The target is a bacterial uridine diphosphate galacturonate 4-epimerase.

Target sequence: MKFLVTGAAGFIGFHVSKRLLNDGHQVVGIDNINDYYDVKLKESRLEQLESPSFTFYKLDLADRDGMSKLFETGAV

Starting minibinder: QNYEDYPGSLFVIFAPYDFDPDIDTYARFVGYLFDPKTDEIDYNKPIYGRREFDKEEDTLTVEIEFPNGSILRFTAPR

Here is the predicted structure of the unmutated complex.
Amino acid sequence: MKFLVTGAAGFIGFHVSKRLLNDGHQVVGIDNINDYYDVKLKESRLEQLESPSFTFYKLDLADRDGMSKLFETGAV
Amino acid sequence: QNYEDYPGSLFVIFAPYDFDPDIDTYARFVGYLFDPKTDEIDYNKPIYGRREFDKEEDTLTVEIEFPNGSILRFTAPR
């Protein structure tokens, strides 16, 4: 299966993405990586998700053009 | 039934960007099946997610129920 996970660098989204990747699925993660939490922690999580089955986009869910482009390019 | 019985499907999972253990200890999130034929979210095929944080064990438990009733459940350290 394929999953699009919002907040993939956040605590919840990271663990959901990691489990789905370990189960053999494809995961597209999005996160805006804002400064509310430690950005270095979010970057460290994304490094742990690196695999041929994981693709990441730095996007805010409210960015309508960026979200439309994500679906247009077949990333999902 | 197994949650992996959806071959070739796309699911969208709306997980929050931020976590605060005082706010996010017991919280729900949602997802949906995405229909590739219509390029639309199928609101009749929801995923119901639940998250629970144990402050004493410093662990996260996640439970996700898929539209066919199958469950993905796991526990992870912070």

All structures and changes in binding described here are computed, not measured.

Q: In round 1, binder S9 and F11 pair backbones with the target strand, and F11 also touches target M1 and F3. Is S9G + F11Y, written S9→G + F11→Y, predicted to bind tighter, looser or the same?

A: Looser. Binder Y11 keeps those contacts, but G9 loses the hydrogen bond to target K2. This round cannot separate the two mutations.

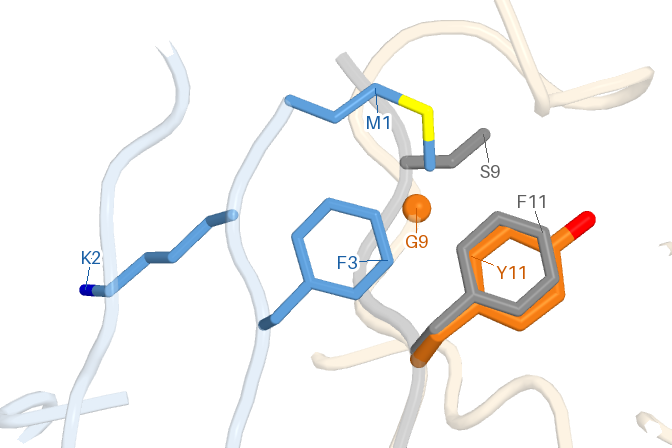
S9→G + F11→Y, with old side chains gray, new ones orange, and target M1, K2 and F3 blue. The close-ups each come from a single predicted structure, whose polar contacts are dashed; the discussion ignores those that don't recur across predictions.

Q: Binder F11 lies against target M1 and F3, and binder R78 against the target's own F11. How would F11→V + R78→W fare?

A: Far worse, by prediction. No reliable complex emerges, and either mutation could be responsible.

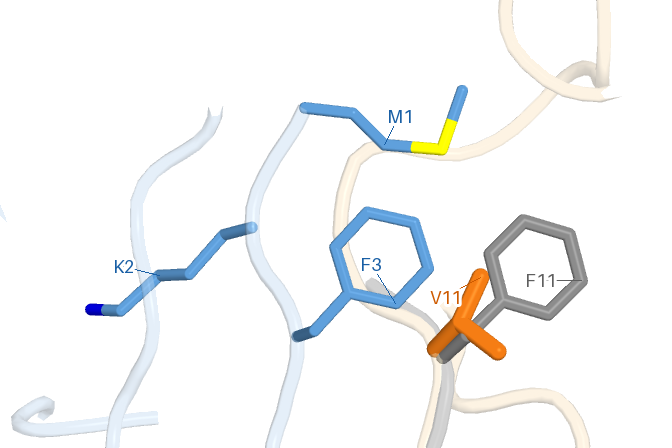
F11→V beside target M1, K2 and F3.

Q: Binder F74 rests on target helix residues H15, V16 and R19. Following F74→Q, how does binding compare?

A: It is predicted to be much weaker. The binder cannot be placed with confidence; polar glutamine probably covers the helix poorly.

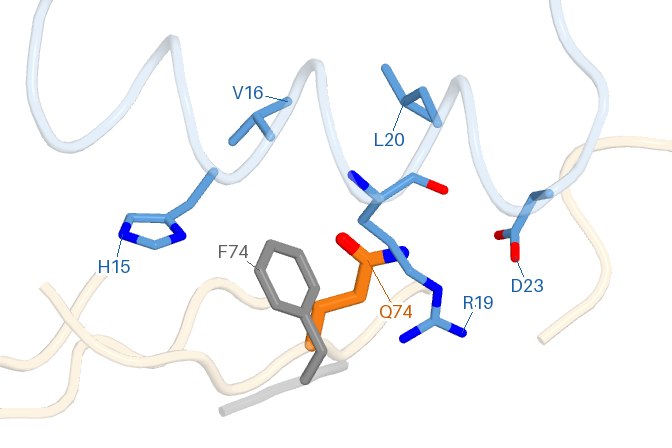
F74→Q, overlaid on the earlier pose, with target H15, V16, R19, L20 and D23.

Q: The backbone of binder A15 hydrogen-bonds to target T6. Is A15→M a predicted gain, loss or neutral change?

A: Neutral, and not kept. Methionine retains the bond and reaches target T6, I12, G13 and V16, but its binder neighbours lose contacts, perhaps cancelling the benefit.

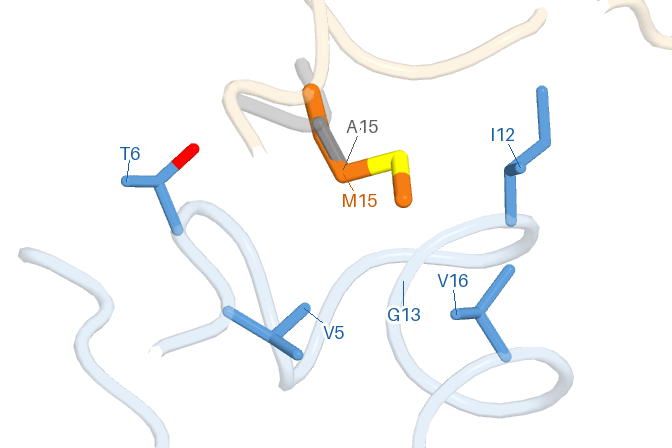
A15→M among target V5, T6, I12, G13 and V16.

Q: Binder Y3 touches target M1 and hydrogen-bonds to target D23 and H25, while binder F14 contacts target T6 and L61. What is the verdict on Y3→E + F14→H?

A: Looser predicted binding. Binder E3 makes no lasting contact, and H14 trades packing for a hydrogen bond to target T6. Either loss could matter.

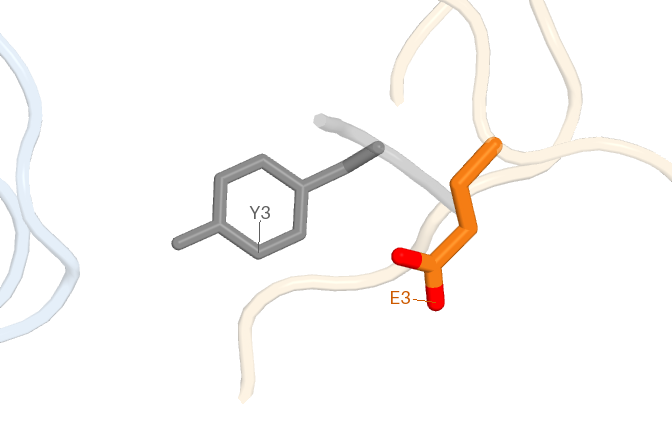
Y3→E, with the old binder overlaid on the new pose and no target residue near enough to draw.

Q: Binder F14 meets target T6 and L61, while binder V62 only grazes target V16. How would F14→W + V62→Q fare?

A: Much worse, the prediction says. Without a dependable pose, contacts cannot explain why.

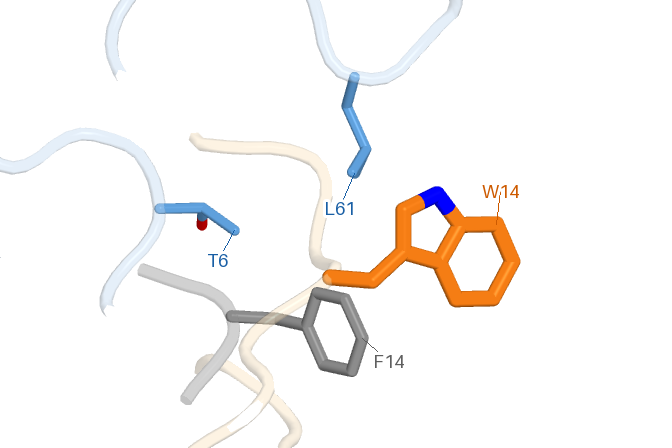
F14→W, overlaid on the earlier pose, with target T6 and L61.

Q: Binder Y3 reaches from a loop to target M1, D23 and H25. How does binding compare after Y3→T?

A: Modelled binding is weaker. Threonine touches only target M1, probably being too short to reach the others.

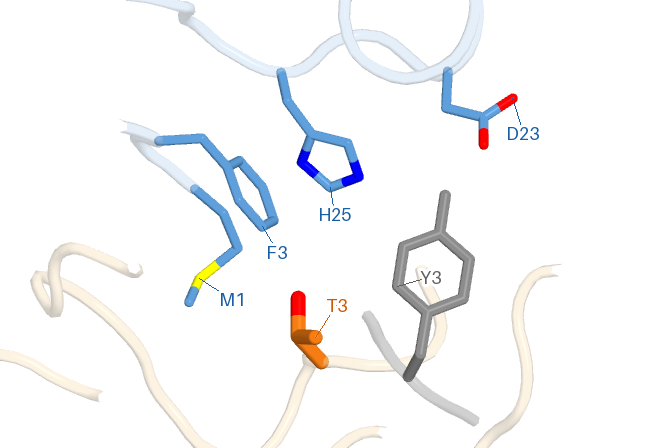
Y3→T with target M1, F3, D23 and H25.

Q: The binder's terminal R78 leans on target F11. Is R78→I a gain, a loss or neutral?

A: A large predicted loss, with no trustworthy pose. That contact alone does not explain so steep a drop.

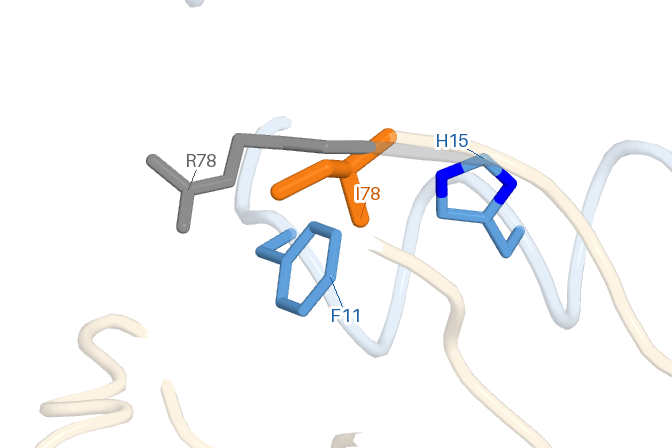
R78→I near target F11 and H15.

Q: F74→E puts a charge where the binder's ring covers target H15, V16 and R19. Tighter, looser or the same?

A: Far looser in the prediction, with no settled pose. Glutamate could in principle pair with target R19, but both polar replacements suggest that this site needs a hydrophobic side chain.

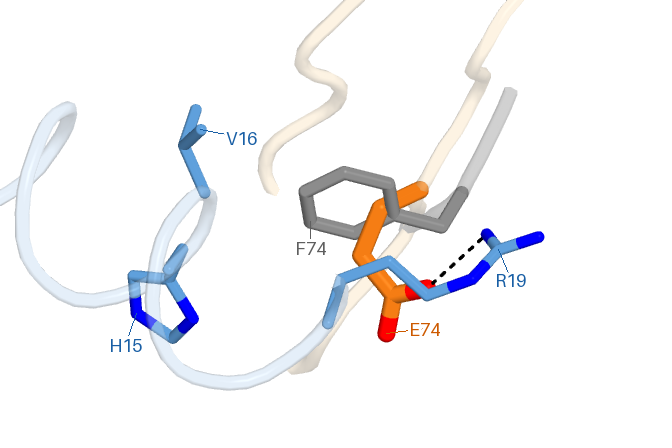
F74→E beside target H15, V16 and R19.

Q: Were the binder to carry Y3→W, enlarging the ring that meets target M1, D23 and H25, how would it fare?

A: Likely on par, by prediction, so tyrosine stays. Tryptophan loses the hydrogen bonds but lies against target M1, F3 and H25. Aromatic bulk may matter more here than the hydroxyl.

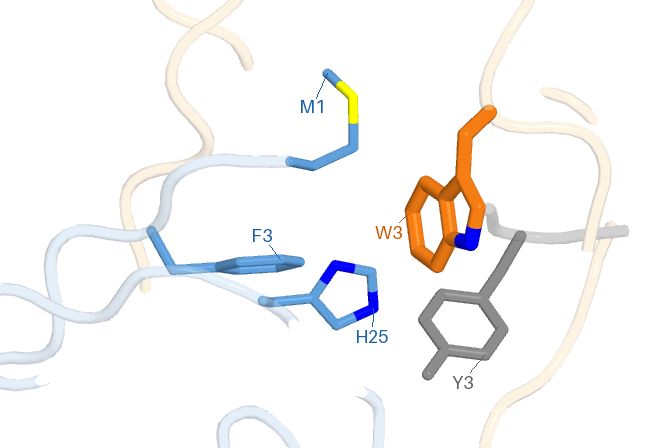
Y3→W, with the old binder overlaid on the new pose, near target M1, F3 and H25.

Q: Binder F14 contacts target T6 and L61, and binder R78 contacts target F11. Following F14→I + R78→I, how does binding compare?

A: It is computed to be far worse, with no credible complex. R78→I does this alone, so little is learned about F14→I.

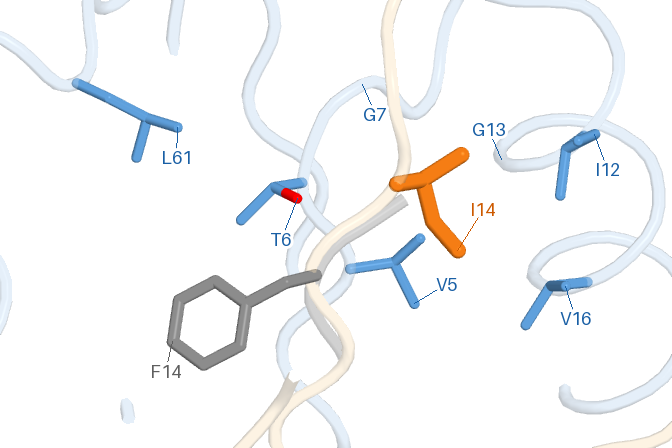
F14→I with target residues including T6, I12 and L61.

Q: Binder V12, on the pairing strand, touches target L4. Is V12→M a gain, a loss or neutral?

A: A predicted gain, and this becomes the best design so far. Methionine still touches target L4, now joined by binder L10. The longer, flexible side chain may fit this hydrophobic patch more snugly.

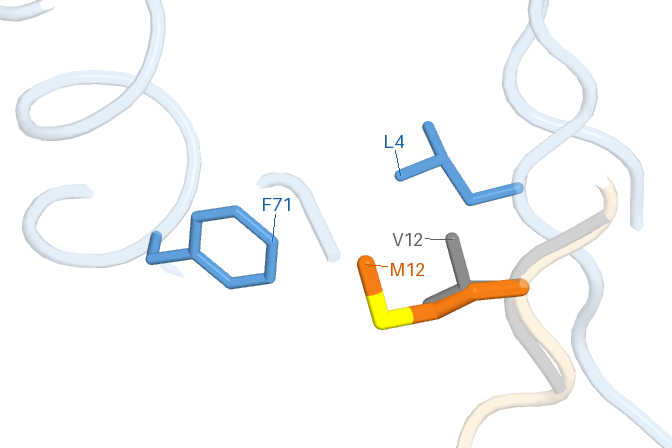
V12→M beside target L4 and F71.

Q: Binder R51 sits on a strand against target I12. What is the verdict on adding R51→A?

A: Tighter, as modelled, and it is carried forward. Alanine keeps the contact, and binder A15 now pairs backbones with target T6. Removing a bulky, charged group beside a hydrophobic residue plausibly helps.

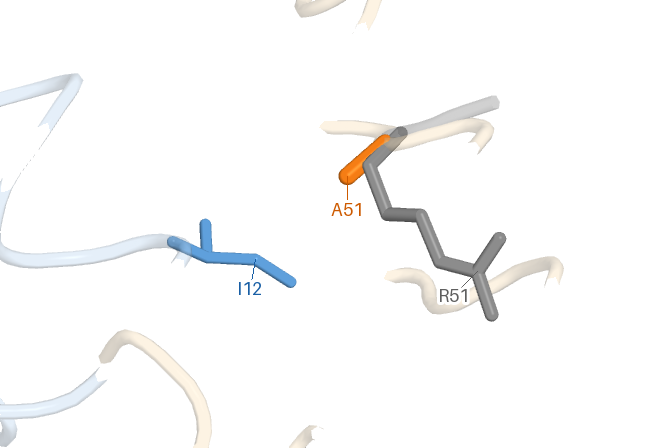
R51→A next to target I12.

Q: Binder Y17 touches target T6, G7 and D31, and its backbone bonds to target K42. Binder F34 rests on target F71. How would Y17→D + F34→V fare?

A: It is expected to bind better than the best design so far, and both mutations are kept. Binder D17 forms a salt bridge with target K42 and hydrogen-bonds to the backbone of target G10, while binder V34 hardly reaches target F71. The new polar bonds may outweigh repulsion from nearby target D31, though neither mutation is tested alone.

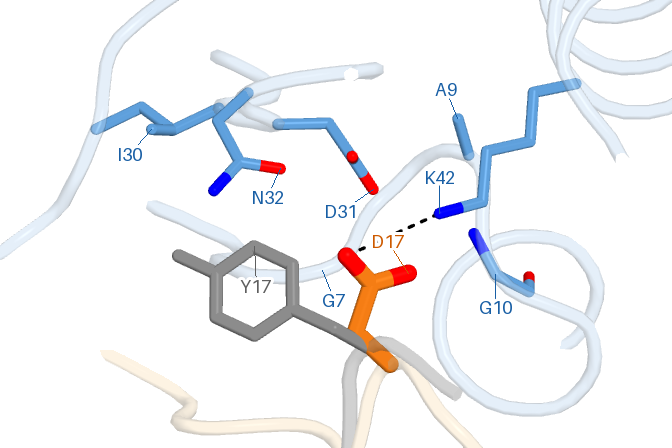
Y17→D with target residues including G7, G10, D31 and K42.

Q: Binder L10 contacts target K2, F3 and V76. How does binding compare after L10→P?

A: Predicted binding is comparable, and leucine stays. Proline touches target K2, L4 and V76, while binder S9 loses its backbone bond. Proline often disrupts strands, but may be tolerated so near this strand's start.

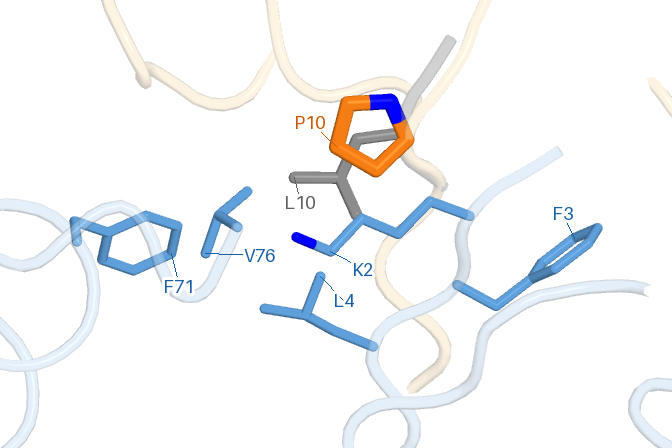
L10→P with target K2, F3, L4, F71 and V76.

Q: Binder L10 touches target K2, F3 and V76, while binder I13 touches target F3 and pairs with target L4 and T6. Is L10→I + I13→K a gain, a loss or neutral?

A: A large computed loss. Binder K13 scarcely meets the target, and binder I10 takes over the backbone bonds to target K2 and L4. The strand seems to slip out of register, possibly to avoid burying lysine.

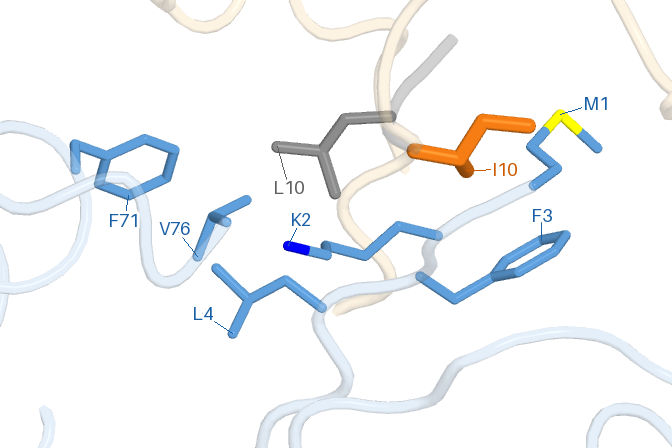
L10→I with target residues including M1, K2, F3 and L4.

Q: In a binder loop, P16 touches target I12, and F19 touches target F11 and I12. Is P16→I + F19→L tighter, looser or the same?

A: Looser, by prediction. Binder L19 keeps its partners, but I16 shifts to target L61, and binder D17 loses target G7 and G10. Removing proline may reshape the loop, though its effect is not isolated.

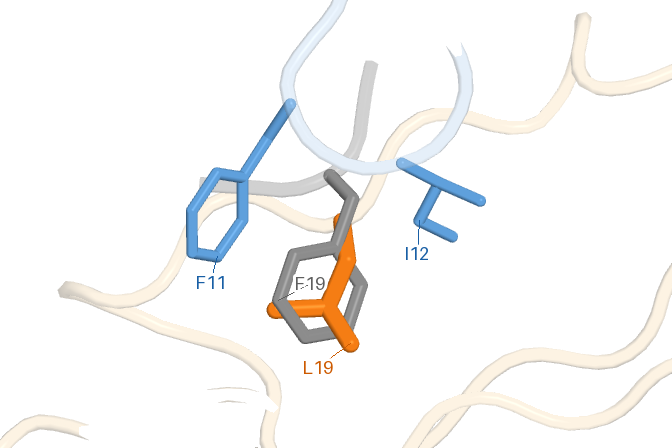
F19→L against target F11 and I12.

Q: Binder S9 pairs backbones with target K2. How would S9→G alone fare?

A: It is predicted on par with the best design so far, and is not kept. Glycine only brushes target M1 and K2, so the bond seems dispensable. This points toward F11→Y in round 1, although the surrounding design differs.

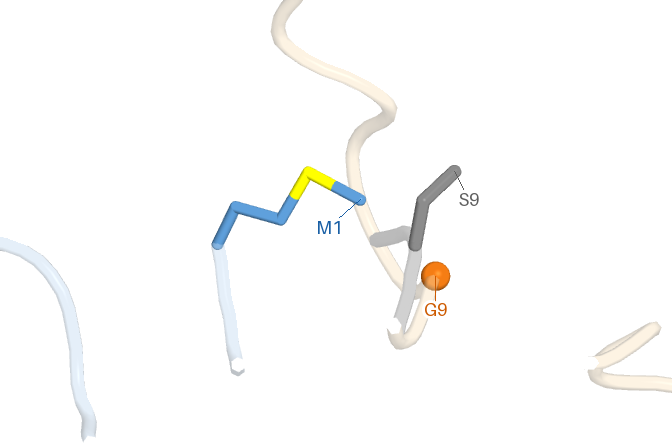
S9→G near target M1.

Q: Binder F14 touches target T6 and L61, and binder L72 touches target R19. Following F14→W + L72→T, how does binding compare?

A: Modelled binding is similar, and neither mutation is kept. Binder W14 still meets target T6, while binder T72 skims target R19. Tryptophan's acceptance here casts suspicion on V62→Q in round 6.

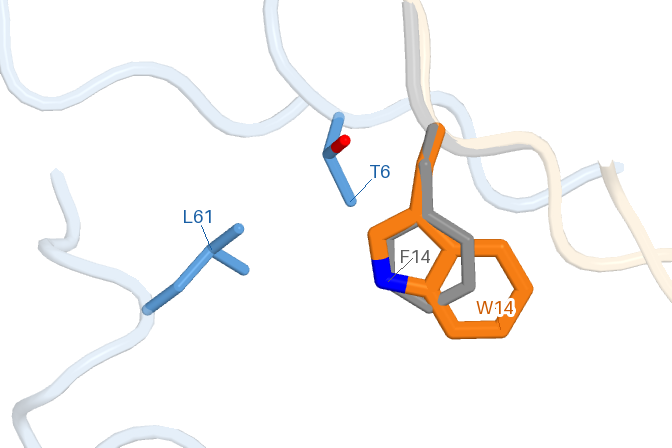
F14→W beside target T6 and L61.

The best design overall carries V12→M + Y17→D + F34→V + R51→A and is predicted to bind far better than the start.

Final sequence: QNYEDYPGSLFMIFAPDDFDPDIDTYARFVGYLVDPKTDEIDYNKPIYGRAEFDKEEDTLTVEIEFPNGSILRFTAPR

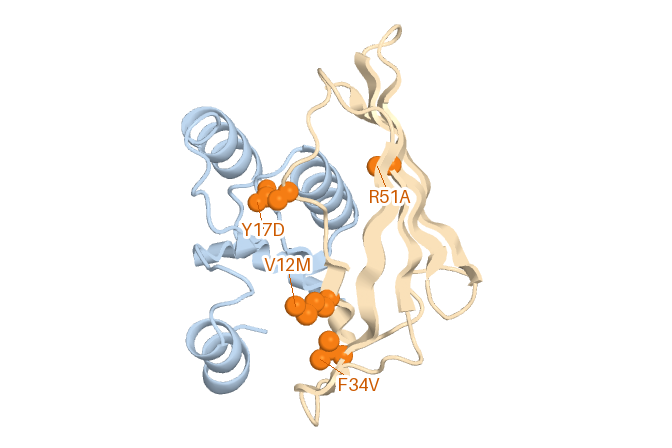
The final complex, with the target pale blue, the binder pale orange and the changed side chains as orange spheres.

The predictions favor a binder strand that pairs in register with target K2, L4 and T6, carrying hydrophobic side chains at binder F11, M12 and I13. Against the target helix, they favor an aromatic ring at binder position 74 and a small, uncharged residue at 51. Binder position 3 suits a large aromatic. Aspartate at 17, facing target K42, is favored together with valine at 34.

Binder positions 9, 10 and 15 appear more forgiving. The predictions argue against polar residues at 74, a short side chain at 3 and hydrophobic replacement of R78. Less certainly, since these come only in pairs, they also discourage lysine at 13, glutamine at 62 and replacing binder F11 or P16.